# Mutating a minibinder against a Periconia 2EXR domain-containing protein

The target is a 2EXR domain-containing protein from the fungus Periconia, and the sequence used may be one domain of it. Its site combines a helical face, neighbouring strands and loops.

Target sequence: MASFMSLPPEIRTEIYDLCLFPQHDYVAIHYCTKPRDLVSTTFKSPIFRLSAQIRTEALIRLFKTKAFEFSDLASMLRLLNWAGDYADMIKEVKIYVFKEITDETVVEQLRERLATMKGLKTITLLRSKTPNGMPSTIWYNMMRTVRVTEKAETQGVRINSVRVGQ

Starting binder, 64 residues: MKTLFEKAKEAAKEFFKENPNADFFDFFDDLIDKASSAKDRNKIYQFFEKLTPEELEELMKIAQ

Predicted starting complex, target first:
């Protein structure tokens, strides 16, 4: 049988596109706060375990072509640390503006990390409608998420804000 | 001469008259969108970060 690697690169790429998150133009990284969450959820496909060359090609295709959506800042930091140099291929990240308190260490590390991502073009902030009378502590926590974008924005990254759901 | 906070209250009143279904974050986004530079956006960020809880509550009530 002809091996998968004997297929033209263009054909292998089409196979990766069909196998990896084919229904969405984004990858959802939600609540991946434990060391193994990424492998057991987002990167569980057998294609990442077939061979080192296939894993590398599949990861390159995934990181170059998909936006990455994060439910929280800790999950974003975990993905970016796990991805290493692959993170430089990411063109768009989407971040939920959460009400929960985030560790200031995570915020500072992400502010610096986002500014170093060579391929990053757009950060999209996803937020829900804020009710009137929202406590000030919730506003301050939401602003911490917004300020994660500060250094990247000074370097030309576009910041979008989108209201989603309810 | 009006303080920056008083100017912000006036801007909020105008915004919510024109946008009655908007929320407070929409007002913040509008100010950011109208800013002409990253430095001006940063000044808006810093203004909102330095609001006292009382000032922030006062601005949020205008959104009602």
């Amino acid at each position: 049988m002809a091996s998968f690697m004997s297929l033209p690169p263009e054909i292998r790429t089409e196979i990766y596109d069909l196998c990896l998150f084919p229904q969405h133009d984004y990858v959802a990284i939600h609540y991946c706060t434990k060391p193994r969450d990424l492998v057991s959820t987002t990167f569980k496909s057998p294609i990442f375990r077939l061979s080192a060359q296939i894993r590398t090609e599949a990861l390159i295709r995934l990181f170059k072509t998909k936006a990455f959506e994060f439910s929280d800042l800790a999950s974003m930091l975990r993905l970016l640390n796990w991805a290493g140099d692959y993170a430089d291929m990411i063109k768009e990240v989407k971040i939920y503006v959460f009400k929960e308190i985030t560790d200031e260490t995570v915020v500072e590390q992400l502010r610096e990390r986002l500014a170093t991502m060579k391929g990053l073009k757009t950060i999209t902030l996803l937020r829900s409608k804020t009710p009137n009378g929202m406590p000030s502590t919730i506003w301050y926590n939401m602003m911490r998420t917004v300020r994660v974008t500060e250094k990247a924005e000074t370097q030309g990254v576009r910041i979008n804000s989108v209201r989603v759901g309810q | 001469m009006k303080t920056l906070f008083e100017k912000a209250k006036e801007a909020a009143k105008e915004f919510f008259k024109e946008n009655p279904n908007a929320d407070f974050f929409d007002f913040f986004d509008d100010l950011i969108d109208k800013a002409s530079s990253a430095k001006d956006r940063n000044k808006i960020y810093q203004f909102f970060e330095k609001l006292t809880p009382e000032e922030l509550e006062e601005l949020m009530k205008i959104a009602q």

The helical part of the site runs from target S136 to E153, the strands carry L125, R127 and I159 to R163, and the loops include T130 and N132. All structures and binding outcomes here are computed predictions, not measurements.

Each variant is made from the working design, the best so far, and compared with it. The starting binder cannot be placed reliably on the target, so its contacts are unknown.

## Binder helix 2 and the loop before it

Binder D23 sits in a loop and D29 in helix 2. Does D23S+D29Q send predicted binding up, down or neither?

Prediction: Down. Two negative charges are gone, but without a reliable placement neither loss can be tied to a target residue. Both mutations are dropped.

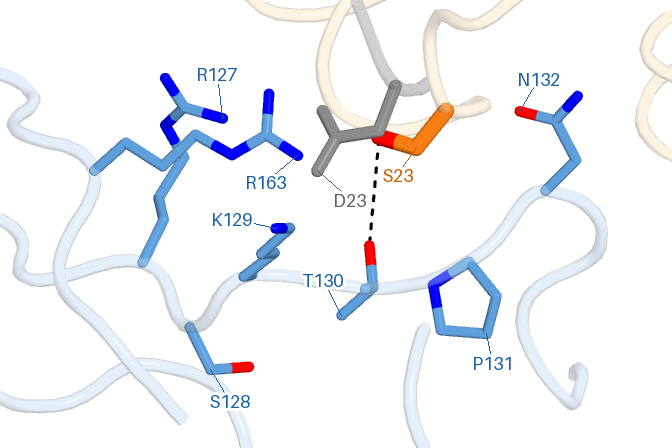
D23S near target R127, K129 and T130, with the old side chain gray, the new one orange and target residues blue. Throughout, dashed lines are the polar contacts of just the one model drawn; the discussion ignores those that don't recur across predictions.

F25 is an aromatic residue in helix 2, and Q64 ends the binder. Does F25L+Q64D improve predicted binding?

Prediction: No, it binds worse. The placement stays uncertain. Leucine offers less hydrophobic surface than phenylalanine, which may matter, although the new terminal aspartate could also contribute.

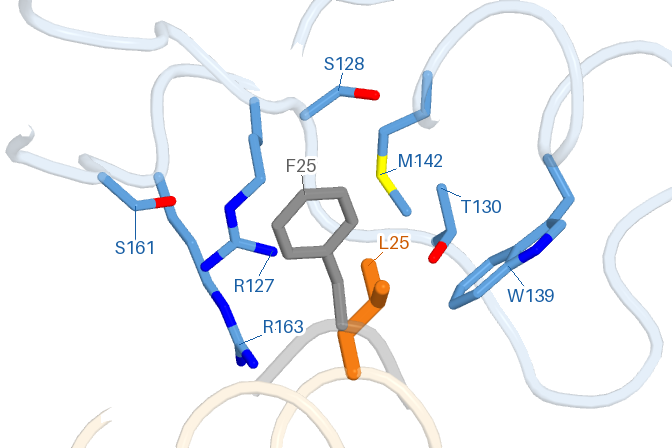
F25L with target R127, W139 and M142.

Binder F25 and M60, in helix 4, are both hydrophobic. Would you estimate that F25N+M60E improves, impairs or maintains predicted binding?

Prediction: Likely impairs. No dependable complex emerges. Polar replacements could remove surface needed for folding or binding, but their effects cannot be separated.

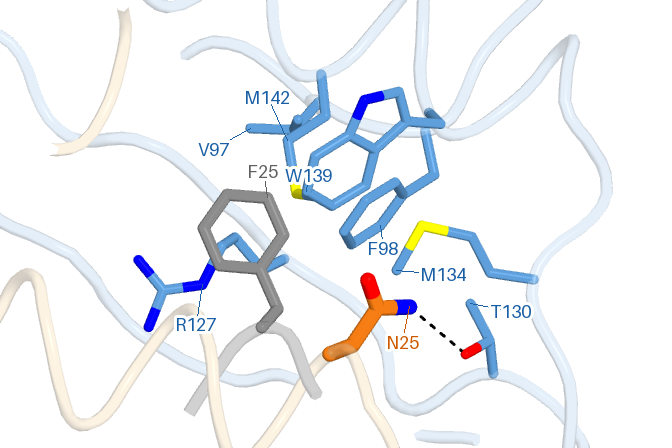
F25N with target V97, W139 and M142.

Binder D26 in helix 2 and R41 in helix 3 are both charged. Does D26W+R41Y do anything to predicted binding?

Prediction: Yes, it weakens it. Two aromatic rings replace the charges, and the binder's position remains too uncertain to show why this is unfavorable.

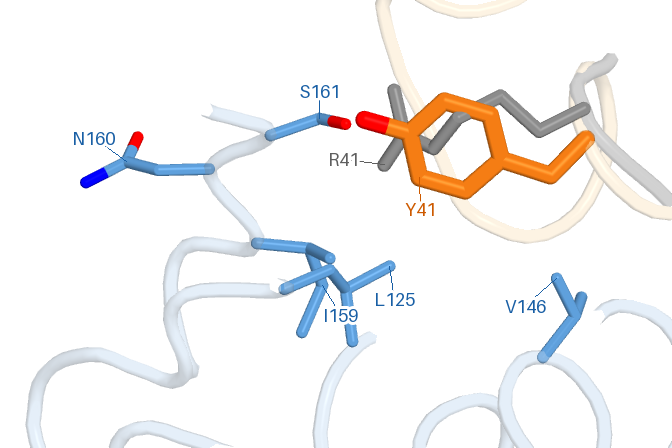
R41Y with target L125, V146 and I159, the old binder laid onto the new pose.

F25W+R41H enlarges the ring in helix 2 and shortens the side chain in helix 3. Would you expect it to loosen the binder's modelled hold?

Prediction: Yes, it loosens. There are still no trustworthy contacts. Smaller, polar and larger replacements for F25 have all fared worse, suggesting that phenylalanine suits the position, though each came with a second mutation.

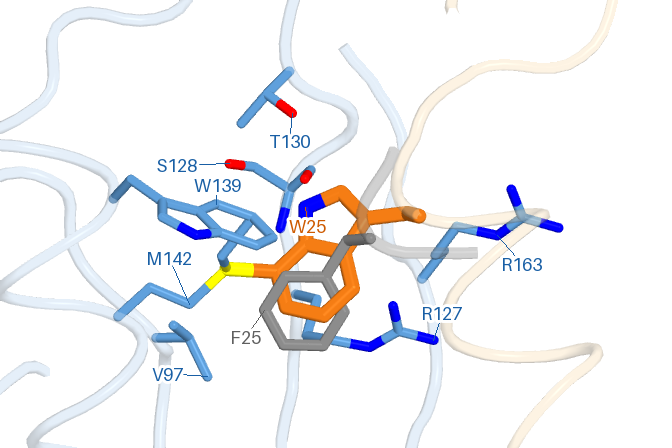
F25W with target R127, W139 and M142.

F24Y adds a hydroxyl to another ring in binder helix 2. What does it do to predicted affinity?

Prediction: Lowers it. The decline belongs to this single mutation. A hydroxyl is costly to bury without a partner, but the unsettled placement leaves that explanation a guess.

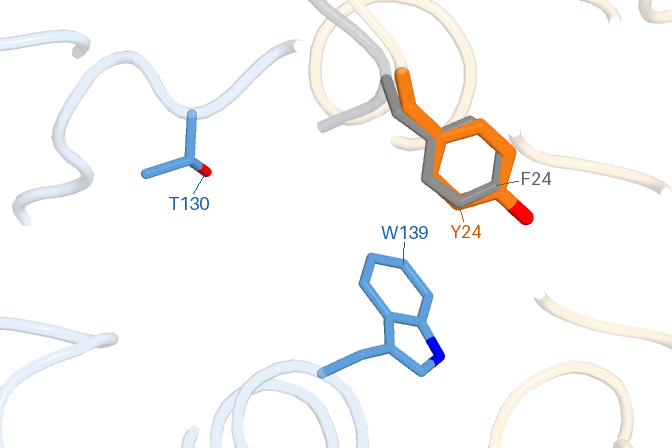
F24Y with target T130 and W139.

## Along binder helices 2, 3 and 4

The working design is still the starting binder. In its helix 3, Y45T+E49K removes a ring and reverses a charge. Is predicted binding up, down or flat?

Prediction: Down. The complex remains poorly defined, and either mutation could be responsible.

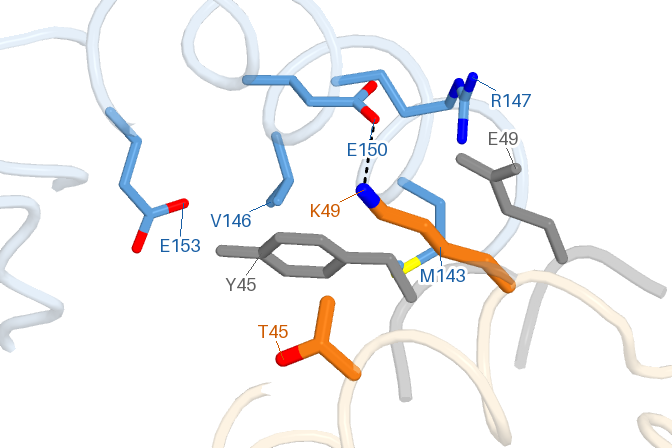
Y45T+E49K with target M143, V146, R147 and E150.

Y45N+M60N puts small amides in binder helices 3 and 4. Does it make the modelled binding better?

Prediction: No, it binds worse. Contacts again cannot be assigned. Asparagine is a poor helix former, and both variants that make position 60 polar have declined, hinting that methionine is useful there.

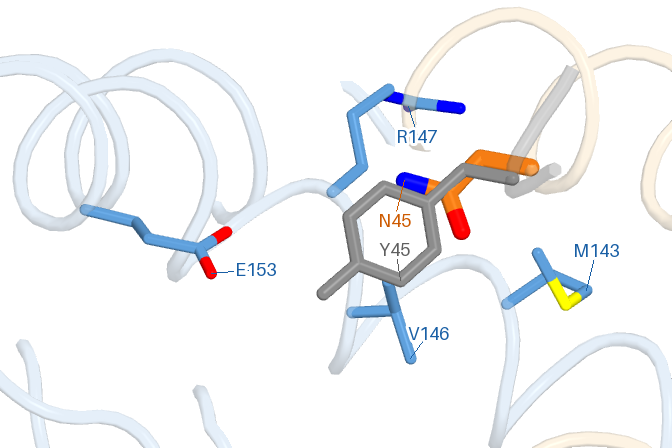
Y45N with target M143, V146 and E153.

D29Y+Q46E removes a negative charge from binder helix 2 and adds one to helix 3. Is predicted binding improved, impaired or maintained?

Prediction: Likely maintained. The placement is still unreliable, and the mutations may be harmless or may cancel. Neither is kept.

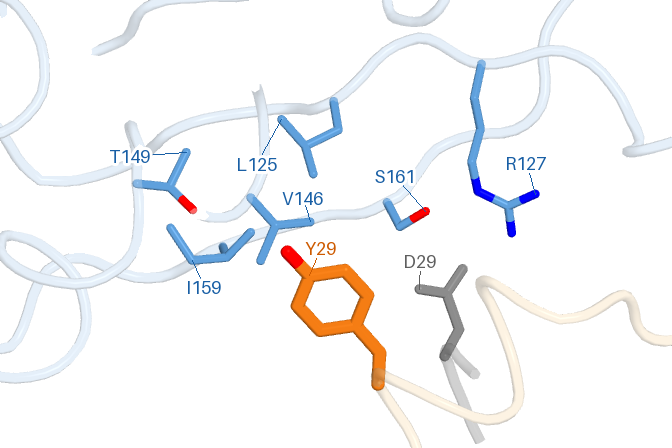
D29Y with target R127, I159 and S161.

D26M trades a carboxylate in binder helix 2 for a flexible hydrophobic chain. Does it affect predicted binding at all?

Prediction: Yes, it weakens it. Together with the earlier D26W variant, this suggests that the negative charge matters, although no partner can yet be identified with confidence.

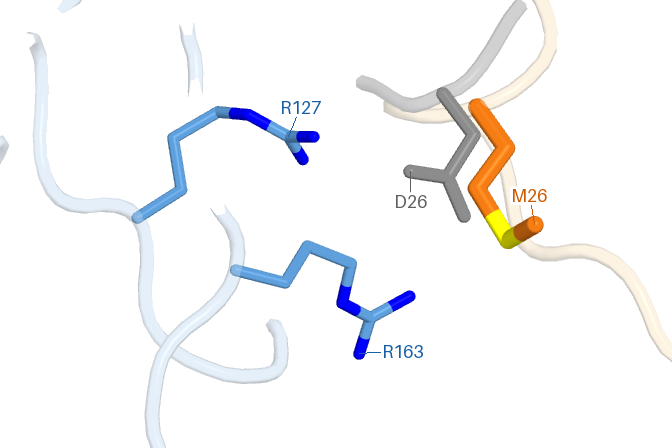
D26M with target R127 and R163.

L56I moves a side-chain branch closer to the backbone of binder helix 4. Would you expect the modelled hold to loosen?

Prediction: Yes, it loosens. Isoleucine has the same size as leucine, so shape or its lower helix preference may be the cause. The uncertain complex cannot distinguish these.

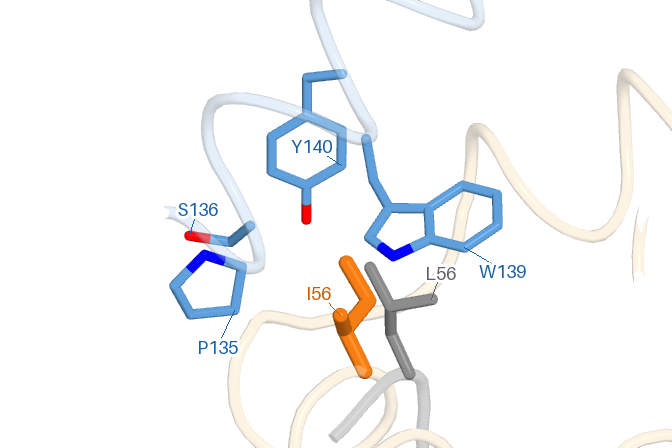
L56I with target S136, W139 and Y140.

Binder N42 and Y45 lie about one turn apart in helix 3, with no established contacts. What does N42T+Y45R do to predicted affinity?

Prediction: Raises it greatly, and the binder now has a credible placement. R45 lies against target V146 and forms a salt bridge with E153, while T42 only grazes E150. Arginine plausibly suits this patch because its long stem covers hydrophobic surface while its tip reaches an acid, something threonine and asparagine at 45 could not do. T42's share is not isolated, however. Both mutations enter the working design.

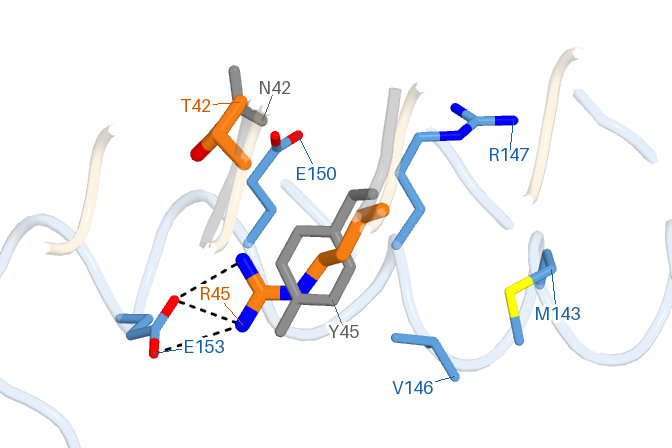
N42T+Y45R with target V146, E150 and E153.

In this design, binder D29 forms a salt bridge with target R127 and a hydrogen bond with S161. Loop residue L51 hydrogen-bonds through its backbone to target Y140. Does D29M+L51A move predicted binding up, down or neither?

Prediction: Up. M29 gives up both polar interactions and rests against S161, while A51 keeps the backbone bond. Binder L56 gains contact with target Y140, and R45 loses its packing against V146. Methionine may fit the strand surface better, or the smaller alanine may let helix 4 settle closer. Both mutations are carried forward, with the credit unresolved.

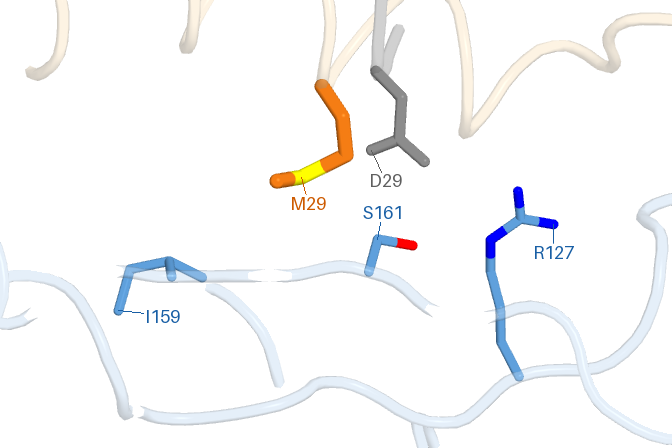
D29M with target R127, I159 and S161.

## The binder's tail, helix 3 and the adjoining loop

The terminal binder residue, Q64, lies against target N132. Does Q64S improve predicted binding?

Prediction: No, binding stays about the same. Serine keeps the N132 contact, so this loop appears indifferent to which of the two polar side chains it meets. Q64 stays.

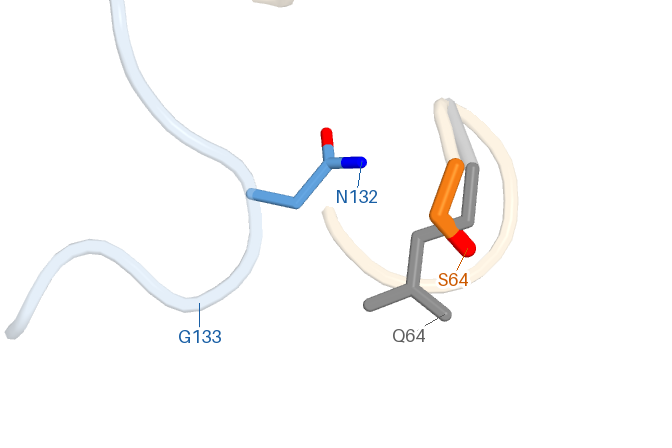
Q64S with target N132 and G133.

Binder E49, in helix 3, rests against target M143. Would E49N improve, impair or maintain predicted binding?

Prediction: Likely impair. N49 only brushes target Y140, M143 and E150. The shorter side chain probably covers the methionine less well, and the lost charge may also count. E49 is retained.

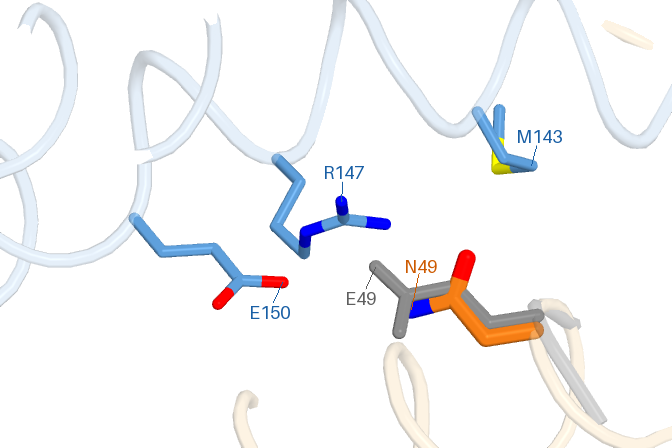
E49N with target M143, R147 and E150.

With E49 still against target M143, binder loop residue T52 makes slight contact with Y140. Does E49K+T52V do anything to predicted binding?

Prediction: Yes, it weakens it sharply. K49 leaves M143 and only skims target Y140, R147 and E150, while V52 remains in light contact with Y140. A new backbone hydrogen bond from binder F24 to target T130 does not compensate. Lost packing and a positive charge near R147 are plausible causes, consistent with every replacement of E49 faring worse, but V52 may contribute. Neither mutation is kept.

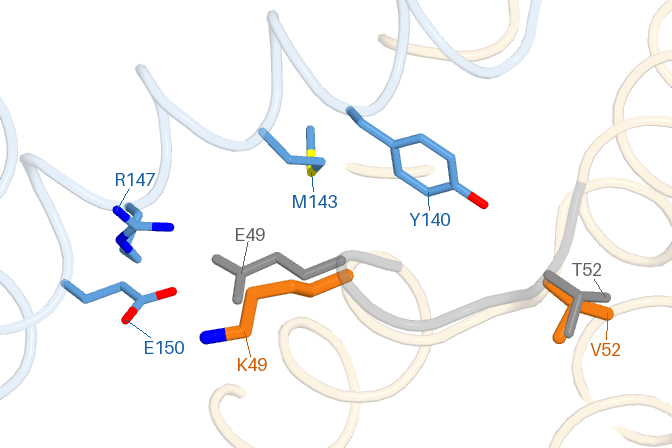
E49K+T52V with target Y140, M143, R147 and E150.

Binder R41, in helix 3, lies against target E153 and forms a salt bridge with it. Would you expect R41H to loosen the modelled hold?

Prediction: No, it tightens it. H41 keeps the packing but loses the salt bridge. Binder R45 gains hydrogen bonds to target T149 and the backbone of V146, and F24 gains a backbone bond to T130. With two arginines no longer sharing E153, R45 may be freer to seat itself. The earlier decline with F25W+R41H may therefore reflect the tryptophan or the absence of R45. R41H is kept.

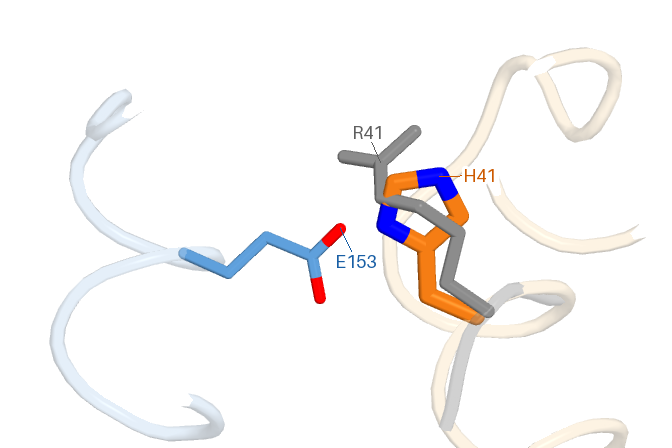
R41H with target E153.

## The whole interface

The best design overall carries D29M+R41H+N42T+Y45R+L51A. It is predicted to bind far better than the start, with a confidently modelled interface.

Final binder: MKTLFEKAKEAAKEFFKENPNADFFDFFMDLIDKASSAKDHTKIRQFFEKATPEELEELMKIAQ

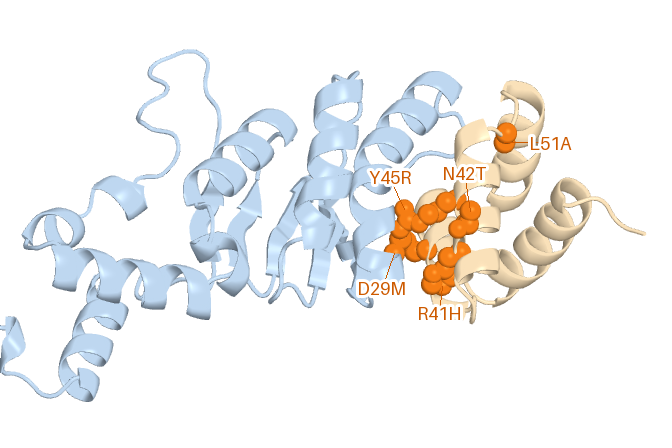
The final complex, with the target pale blue, the binder pale orange and side chains that differ from the start as orange spheres.

The predictions favor a hydrophobic center with charged edges. Binder F25 sits among target V97, L125, R127, W139, M142, M143 and V146, while F24, F28 and F48 also meet W139. L56 covers target S136, W139 and Y140, M60 covers M134 and W139, and M29 lies against I159 and S161. Backbone hydrogen bonds link binder N21 to target R163, F24 and F25 to T130, F48 to W139, and A51 to Y140.

At the basic edge, the modelled complex favors aspartates: binder D23 pairs with target R127 and hydrogen-bonds to T130, and D26 pairs with R127 and R163. At the acidic edge, it favors arginine at binder 45 reaching target E153, with histidine at 41 beside it in place of a second arginine. Glutamate is preferred at 49, while 64 tolerates glutamine or serine.

The predictions argue against F24Y, D26M, L56I and E49N individually, although the first three were tested only on an uncertainly placed binder. On weaker evidence from paired mutations, they also discourage replacing D23 or F25, making position 60 polar, and putting lysine at 49.